# Changing a nanobody against an Enterococcus thioredoxin family protein

The target is a thioredoxin family protein from Enterococcus, or possibly one domain of it: MKETSISVSEHQKKIPVNKKIAEAYKENTKNFIQINPENLKNIVKEKRNKDIFVYFGRLSCPYCRNFVSLLTKDKLSNFDIYYIDTEDTDENLQIKKERTEYEIDSVPSFIKITKNTFIKFNIEDGNFSNFFGI

The site combines a helical stretch (Glu38 to Glu46), Tyr82 on a strand, and loops around Ile33 and Asp80.

The binder is a nanobody, and the working design starts as: QVQLQESGGGLVQAGGSLRLSCAAAGRDSYFPGMGWFRQAPGKEREFVGTMYWGNGNTYYADSVKGRFIISRDNAKNTVYLQMNSLKPEDTAVYYCAAIFGRDTGPNGSRYWGQGTQVTVSS

Folding the sequences together gives this model.
């Protein structure tokens, strides 16, 4: 038995997730449009009176896995949901900058970018339909 | 500003294959995906398929599923449409478009290529 050998390496190791958990996350995020920060900048520039919905999260985060399962359950797949994968934030300056710009201190975070500002979804007591404006 | 150019169209016999290319000149992939559309004479432009860069997901119209394959050359900022088992009803002008969302209607993109003609003879 090797339970004591599961560790964060002194460099960059993250705790592995099993295959079933990874496949559930993939299934729950399959209809999201995964993007990088440069894509988001261009989506904001090309927007034409449409709100932009962005999820920040990562597979290795249990709260993120729960959040996407709830979002998918509400059948809100008619909306474009953009997804920035934060798994490698420590290694990606562009992701760090984007998280700072939108005040993404923790994950999961779900935001709505409007013409003049952005609004964070209240994970503790928010209503998805209300946030999407339906 | 995004500039797109299709190439690779031509005349081909039914049952044959053809590969189309779409190059995004002067810019790399600032948009999250690329789509292929087609327009036969007297018909509206219709969706063929899309590819999204972030996870590589592809989506196809039912009429081409299993016969057409979208792929990407990471080195050349180029997207391909491999068309196999071609039928006369595949005859159309084929367009590539920058894709920013999941709207696959003709009003869902603002950046189109000029189109390339594909003619499938029986």
């Amino acid at each position: 038995m090797k339970e004591t050998s599961i560790s964060v390496s002194e460099h960059q190791k993250k705790i592995p997730v099993n295959k079933k958990i990874a496949e559930a996350y993939k299934e729950n995020t399959k209809n999201f449009i995964q993007i990088n920060p440069e894509n988001l900048k261009n989506i904001v520039k090309e927007k034409r009176n449409k709100d932009i919905f962005v999820y920040f999260g990562r597979l290795s985060c249990p709260y993120c896995r729960n959040f996407v399962s709830l979002l998918t359950k509400d059948k809100l797949s008619n909306f474009d949901i953009y997804y920035i994968d934060t798994e490698d934030t420590d290694e990606n300056l562009q992701i760090k900058k984007e998280r700072t710009e939108y005040e993404i201190d923790s994950v999961p975070s779900f935001i709505k970018i409007t013409k003049n500002t952005f609004i964070k979804f209240n994970i503790e007591d928010g209503n998805f339909s209300n946030f999407f404006g339906i | 500003q995004v500039q797109l150019q299709e190439s690779g169209g031509g005349l081909v016999q039914a049952g044959g294959s053809l590969r189309l290319s779409c190059a995004a000149a002067g810019r790399d992939s600032y948009f999250p995906g690329m789509g292929w559309f087609r327009q036969a004479p007297g018909k509206e432009r219709e969706f063929v398929g899309t590819m999204y860069w972030g996870n590589g997901n592809t989506y196809y119209a039912d009429s081409v599923k299993g016969r057409f394959i979208i792929s990407r050359d990471n080195a050349k900022n180029t997207v391909y449409l491999q068309m196999n088992s071609l039928k006369p009803e595949d005859t159309a002008v084929y367009y590539c478009a920058a894709i920013f969302g999941r709207d696959t209607g003709p009003n869902g993109s603002r950046y189109w290529g000029q189109g390339t003609q594909v003619t499938v003879s029986s």

Numbering is sequential along each chain, not by an antibody scheme. All the structures, gains, losses and neutral effects described here are computed estimates, not measurements.

## Tyr30Phe and Trp53Phe

Q: What does phenylalanine do at these positions in the binder's CDR1 and CDR2 loops?

A: The modelled interface improves, and both changes are kept. Like the tyrosine, Phe30 rests against target Glu38 and hydrogen-bonds through its backbone to Asn39 and Asn42, so the hydroxyl seems dispensable. Neither residue at position 53 holds a contact. Binder Asn55 gains packing with target Gln34, while binder Pro32 leaves target Ile33.

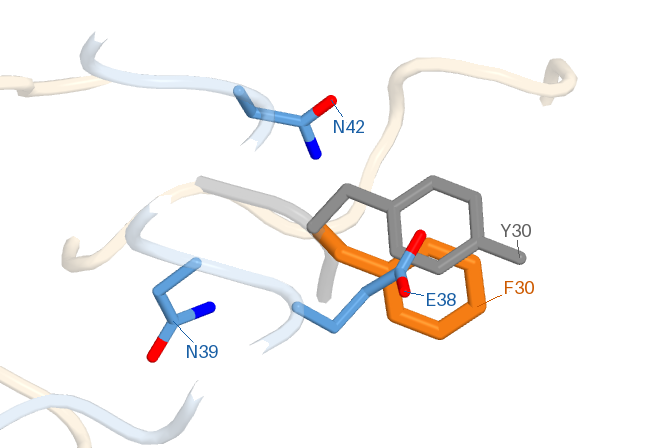
Tyr30Phe, with the old side chain gray, the new one orange, and target Glu38, Asn39 and Asn42 blue. Each close-up shows one of several predicted models, with close polar atoms joined by dashes; the discussion ignores those that don't recur across predictions.

## Phe100Tyr and Gly101Leu

Q: What follows from enlarging these neighbors in CDR3?

A: The mutant ranks far worse and cannot be placed reliably. In the working design, Phe100 lies against target Asn42, Ile43 and Glu46, while Gly101 grazes target Ile33, Asp80 and Tyr82. Leucine may not fit where glycine does.

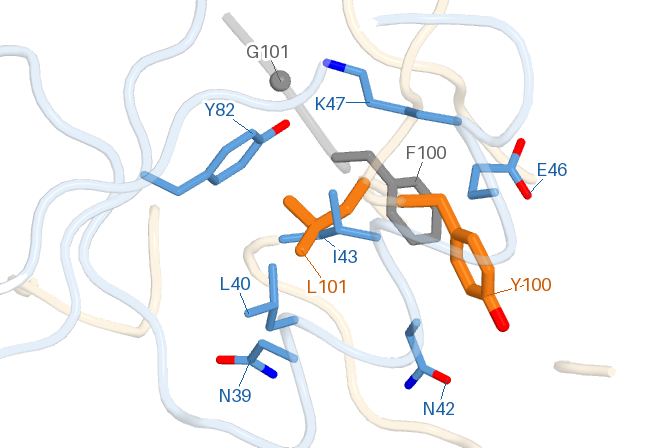
Phe100Tyr and Gly101Leu overlaid on the earlier pose, near target Ile43, Glu46 and Tyr82.

## Gly54Asn and Tyr59Asp

Q: How do an amide and an acid fare in CDR2?

A: Predicted binding is greatly reduced. Gly54 only brushes target Gln34, whereas Asn54 meets target Gln34 and Ile35 and hydrogen-bonds to Asn39. Asp59, however, loses the tyrosine's hydrogen bond to the backbone of target Lys30. That loss, or the loss of glycine's flexibility, may outweigh the gains.

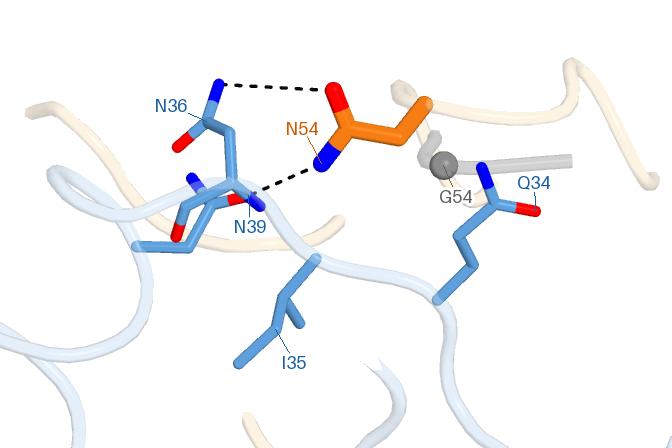
Gly54Asn beside target Gln34, Ile35, Asn36 and Asn39.

## Asp28Asn and Gly33Arg

Q: What if CDR1 loses a negative charge and gains a positive one?

A: The pair is computed to be highly unfavorable, and its pose is uncertain. Asparagine cannot reproduce Asp28's salt bridge with target Lys45. Binder Gly33 has no lasting target contact, but arginine there might distort the loop.

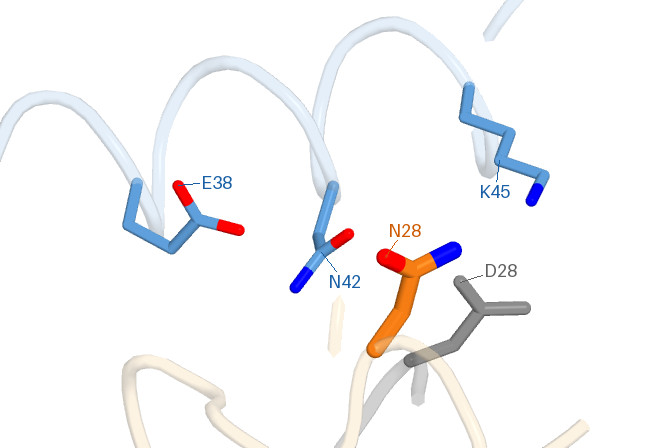
Asp28Asn overlaid on the earlier pose, near target Glu38, Asn42 and Lys45.

## Phe30Thr and Pro32Ser

Q: How does CDR1 respond to small polar side chains?

A: This is expected to be a much weaker binder, with no dependable pose. The changes remove the rings that Phe30 and Pro32 set against target Glu38 and Ile43, respectively. Both nonpolar contact and proline's stiffness may matter.

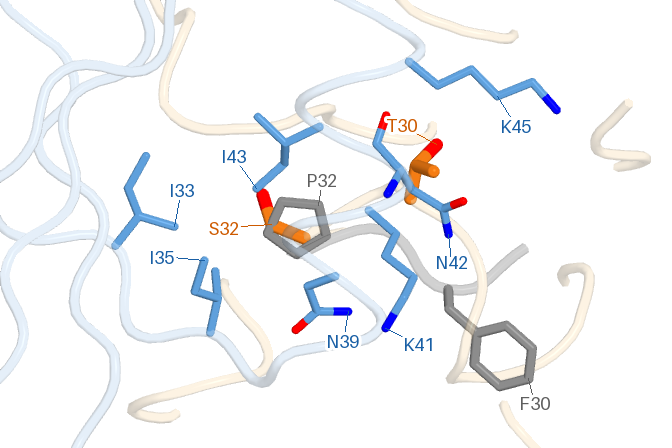
Phe30Thr and Pro32Ser overlaid on the earlier pose, near target Ile33, Asn39, Asn42 and Ile43.

## Tyr59Phe and Phe100Val

Q: What comes of removing a hydroxyl in CDR2 and a ring in CDR3?

A: The mutant ranks far worse, and its placement is unresolved. Phe59 lacks the hydroxyl to bond with the backbone of target Lys30, and valine is probably too short to cover the target helix as Phe100 does.

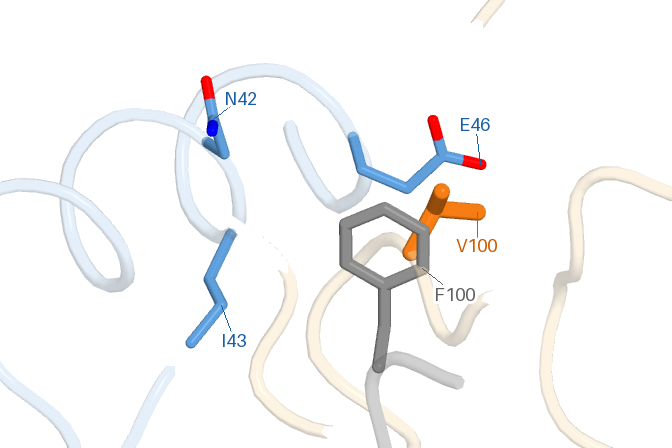
Phe100Val overlaid on the earlier pose, near target Asn42, Ile43 and Glu46.

## Phe100Tyr and Arg110His

Q: What happens when tyrosine at 100 is paired with histidine later in CDR3?

A: Predicted binding is improved, and this becomes the working design. Tyr100 retains the packing against target Asn42, Ile43 and Glu46 and the backbone hydrogen bond to Tyr82. Arg110 grazes target Glu46, while His110 has no steady partner. Binder Asp28 gains packing against target Lys45. Neither change can take sole credit, but tyrosine's acceptance here implicates Gly101Leu in the earlier loss.

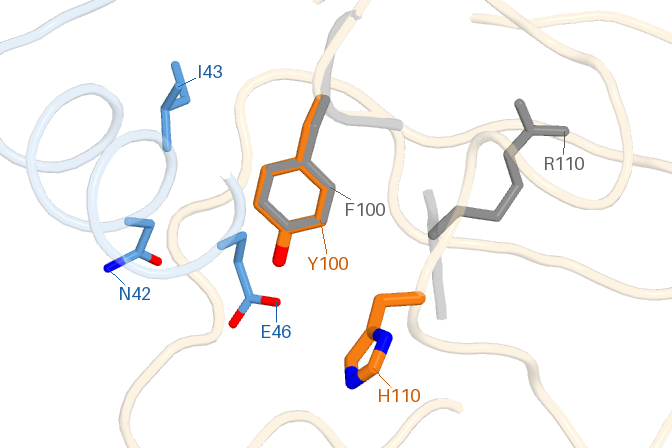
Phe100Tyr and Arg110His with target Asn42, Ile43 and Glu46.

## Gly105Ser and Ser109Ala

Q: What is the effect of exchanging these small CDR3 residues?

A: The mutant ranks better, and both changes carry forward. Neither position holds a target contact before or after, but binder His110 now packs against and hydrogen-bonds to target Glu46. The benefit may come indirectly, through loop shape.

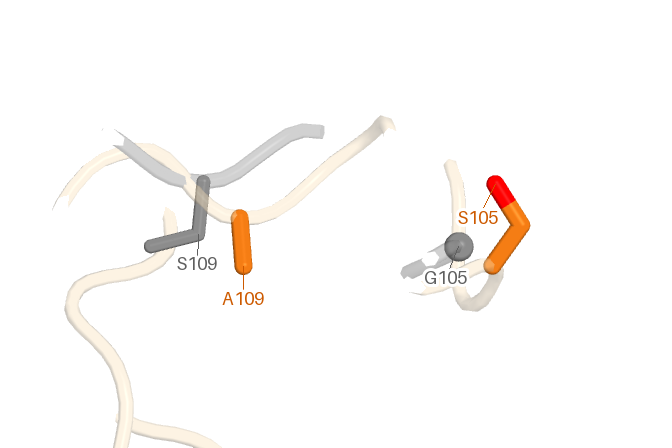
Gly105Ser and Ser109Ala, with no target residue close enough to draw.

## Tyr59Gln and Gly101Tyr

Q: What if CDR2 gives up a tyrosine and CDR3 acquires one?

A: The modelled interface deteriorates sharply. Tyr101 reaches target Lys50 and Asp80, but binder His110 loses its hydrogen bond to target Glu46. Gln59 gives up what is by now only a faint contact with target Lys30. Bulk at binder position 101 may again disturb CDR3.

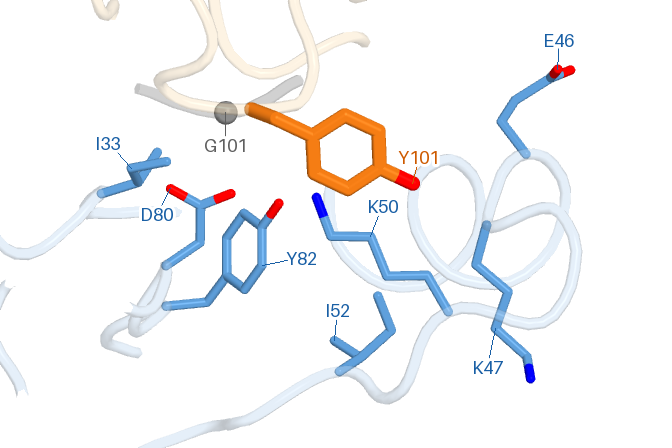
Gly101Tyr among target Ile33, Lys50, Asp80 and Tyr82.

## Ser29Leu and Gly54Asp

Q: How do leucine in CDR1 and aspartate in CDR2 fare?

A: Predicted binding falls steeply, and no reliable pose emerges. Ser29 and Gly54 only skim target Asn42 and Gln34, respectively, so their contacts do not explain the result.

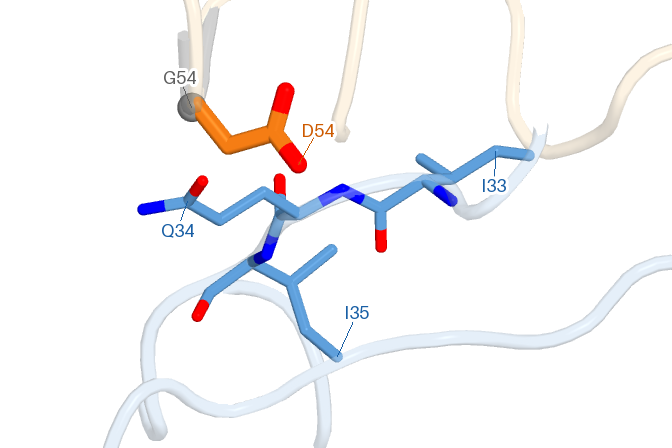
Gly54Asp overlaid on the earlier pose, near target Ile33, Gln34 and Ile35.

## Gly54Asn and Asp103Arg

Q: What does asparagine at 54 do alongside a charge reversal in CDR3?

A: The combination is computed to be very unfavorable. Asn54 again lies against target Gln34 and Ile35, and Arg103 adds a hydrogen bond to target Asn31. Yet binder Arg102 loses its packing with target Asn31 and Ile33, suggesting that the new contacts displace more useful ones.

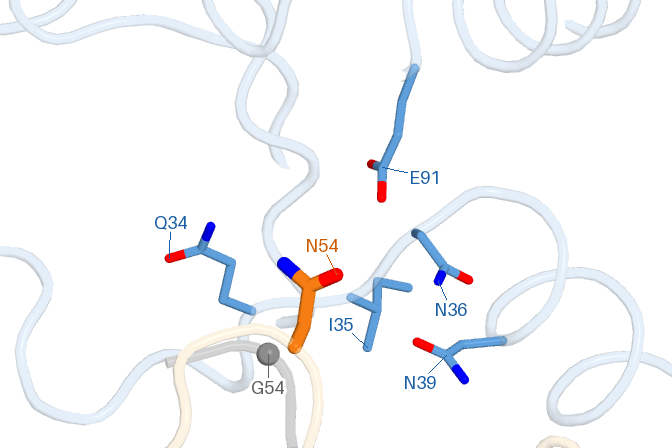
Gly54Asn with target Gln34, Ile35, Asn36, Asn39 and Glu91.

## Tyr100His and Arg102Gln

Q: What happens with smaller polar residues at these CDR3 contacts?

A: The mutant ranks far worse and has no trustworthy pose. Tyr100 covers target Ile43 and Glu46, while Arg102 lies along target Asn31 and Ile33 and bonds to Ser77 and Asp80. Histidine may be a poor partner for nonpolar Ile43, though either change could be responsible.

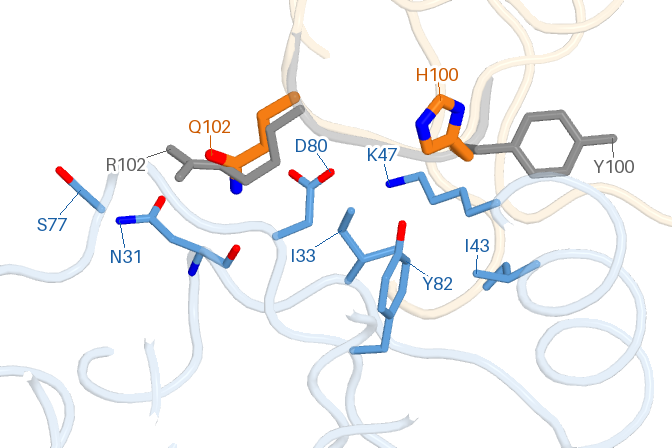
Tyr100His and Arg102Gln overlaid on the earlier pose, near target Asn31, Ile33, Ile43 and Asp80.

## Phe30Leu and Tyr52Asn

Q: What follows from replacing an aromatic ring in both CDR1 and CDR2?

A: A much weaker binder is expected. Leu30 keeps the backbone bond to target Asn39 but loses the contacts with Glu38 and Asn42. Asn52 only grazes target Ile33, which Tyr52 packs against. Broad rings seem to suit these surfaces.

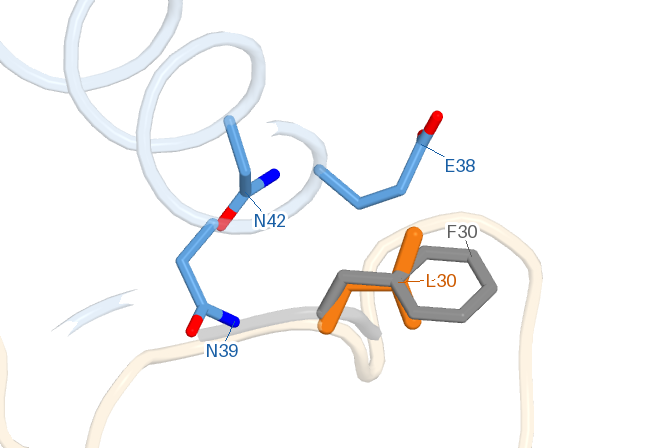
Phe30Leu beside target Glu38, Asn39 and Asn42.

## Tyr52Arg and Tyr100Arg

Q: How do arginines compare with these two binder tyrosines?

A: They rank far worse, leaving the pose undetermined. Tyr52 covers target Ile33 and Tyr100 covers target Ile43. Charged groups probably suit these nonpolar partners poorly, even with target Glu46 nearby.

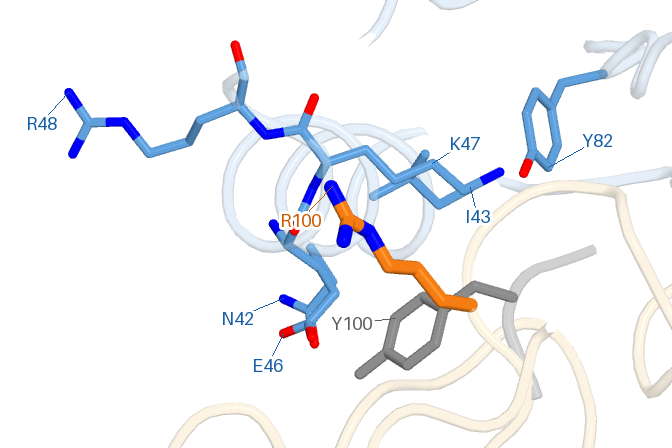
Tyr100Arg overlaid on the earlier pose, near target Asn42, Ile43, Glu46 and Tyr82.

## Asp28Asn and Gly54Phe

Q: What if a neutral amide in CDR1 accompanies a ring in CDR2?

A: Predicted binding is reduced. Asn28 trades the salt bridge with target Lys45 for a hydrogen bond and adds a backbone bond to target Asn42. Phe54 spreads across target Gln34, Ile35 and Asn36, but this apparently does not repay the loss of the charge or the glycine.

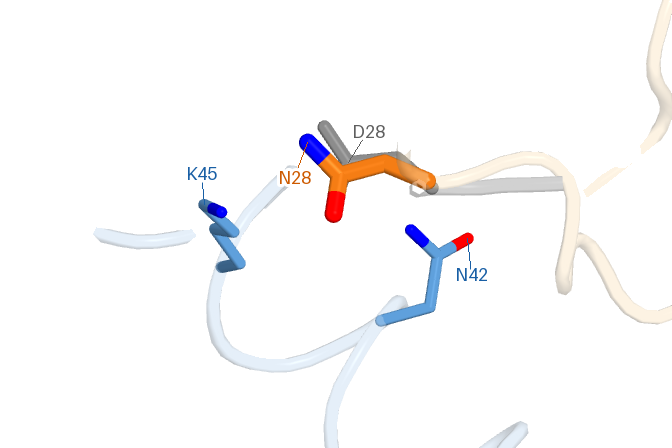
Asp28Asn beside target Asn42 and Lys45.

## Tyr59Arg and Arg102Asn

Q: What results when CDR2 gains an arginine and CDR3 loses one?

A: Predicted binding is essentially unchanged, and the working design stays as it is. Arg59, like the tyrosine, only brushes the target. Asn102 keeps the packing with target Ile33 and the backbone bond to Asp80, and bonds to the backbone of target Asn31 instead of Ser77. Arginine's charge therefore seems nonessential at 102.

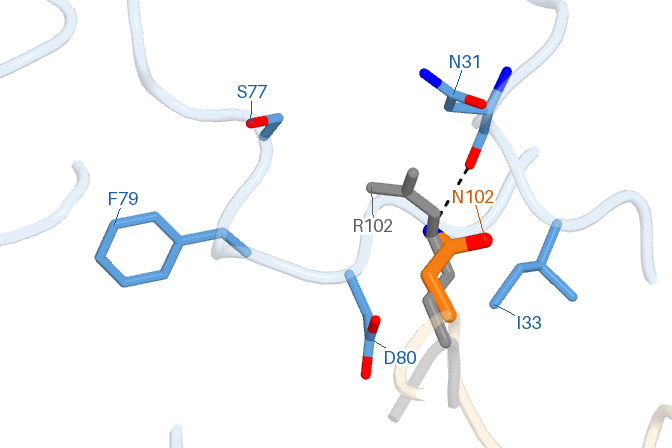
Arg102Asn with target Asn31, Ile33, Ser77, Phe79 and Asp80.

## The final design and what the predictions favor

The best design carries Tyr30Phe, Trp53Phe, Phe100Tyr, Gly105Ser, Ser109Ala and Arg110His. It ranks far better than the start and has a confidently predicted interface.

Final sequence: QVQLQESGGGLVQAGGSLRLSCAAAGRDSFFPGMGWFRQAPGKEREFVGTMYFGNGNTYYADSVKGRFIISRDNAKNTVYLQMNSLKPEDTAVYYCAAIYGRDTSPNGAHYWGQGTQVTVSS

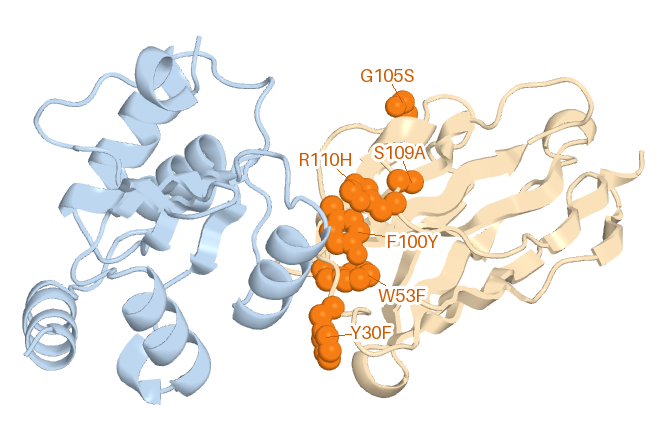
The final complex, with the target pale blue, the binder pale orange and side chains that differ from the start as orange spheres.

Because the changes come in pairs, preferences at single positions are inferences. The predictions favor aromatic binder residues at 30, 52 and 100, against target Glu38, Ile33 and Ile43, respectively, with Pro32 also meeting target Ile43. Around these, they favor an acid at 28 facing target Lys45, and hydrogen-bonding rings at 110 and 111 facing target Glu46. Position 102 appears to accept arginine or asparagine, both of which preserve contact with target Ile33 and Asp80.

The predictions argue against small or charged replacements for the three aromatic residues, and for leaving binder Gly54 and Gly101 alone. Every mutant replacing either glycine ranks worse, even when the new side chain adds contacts.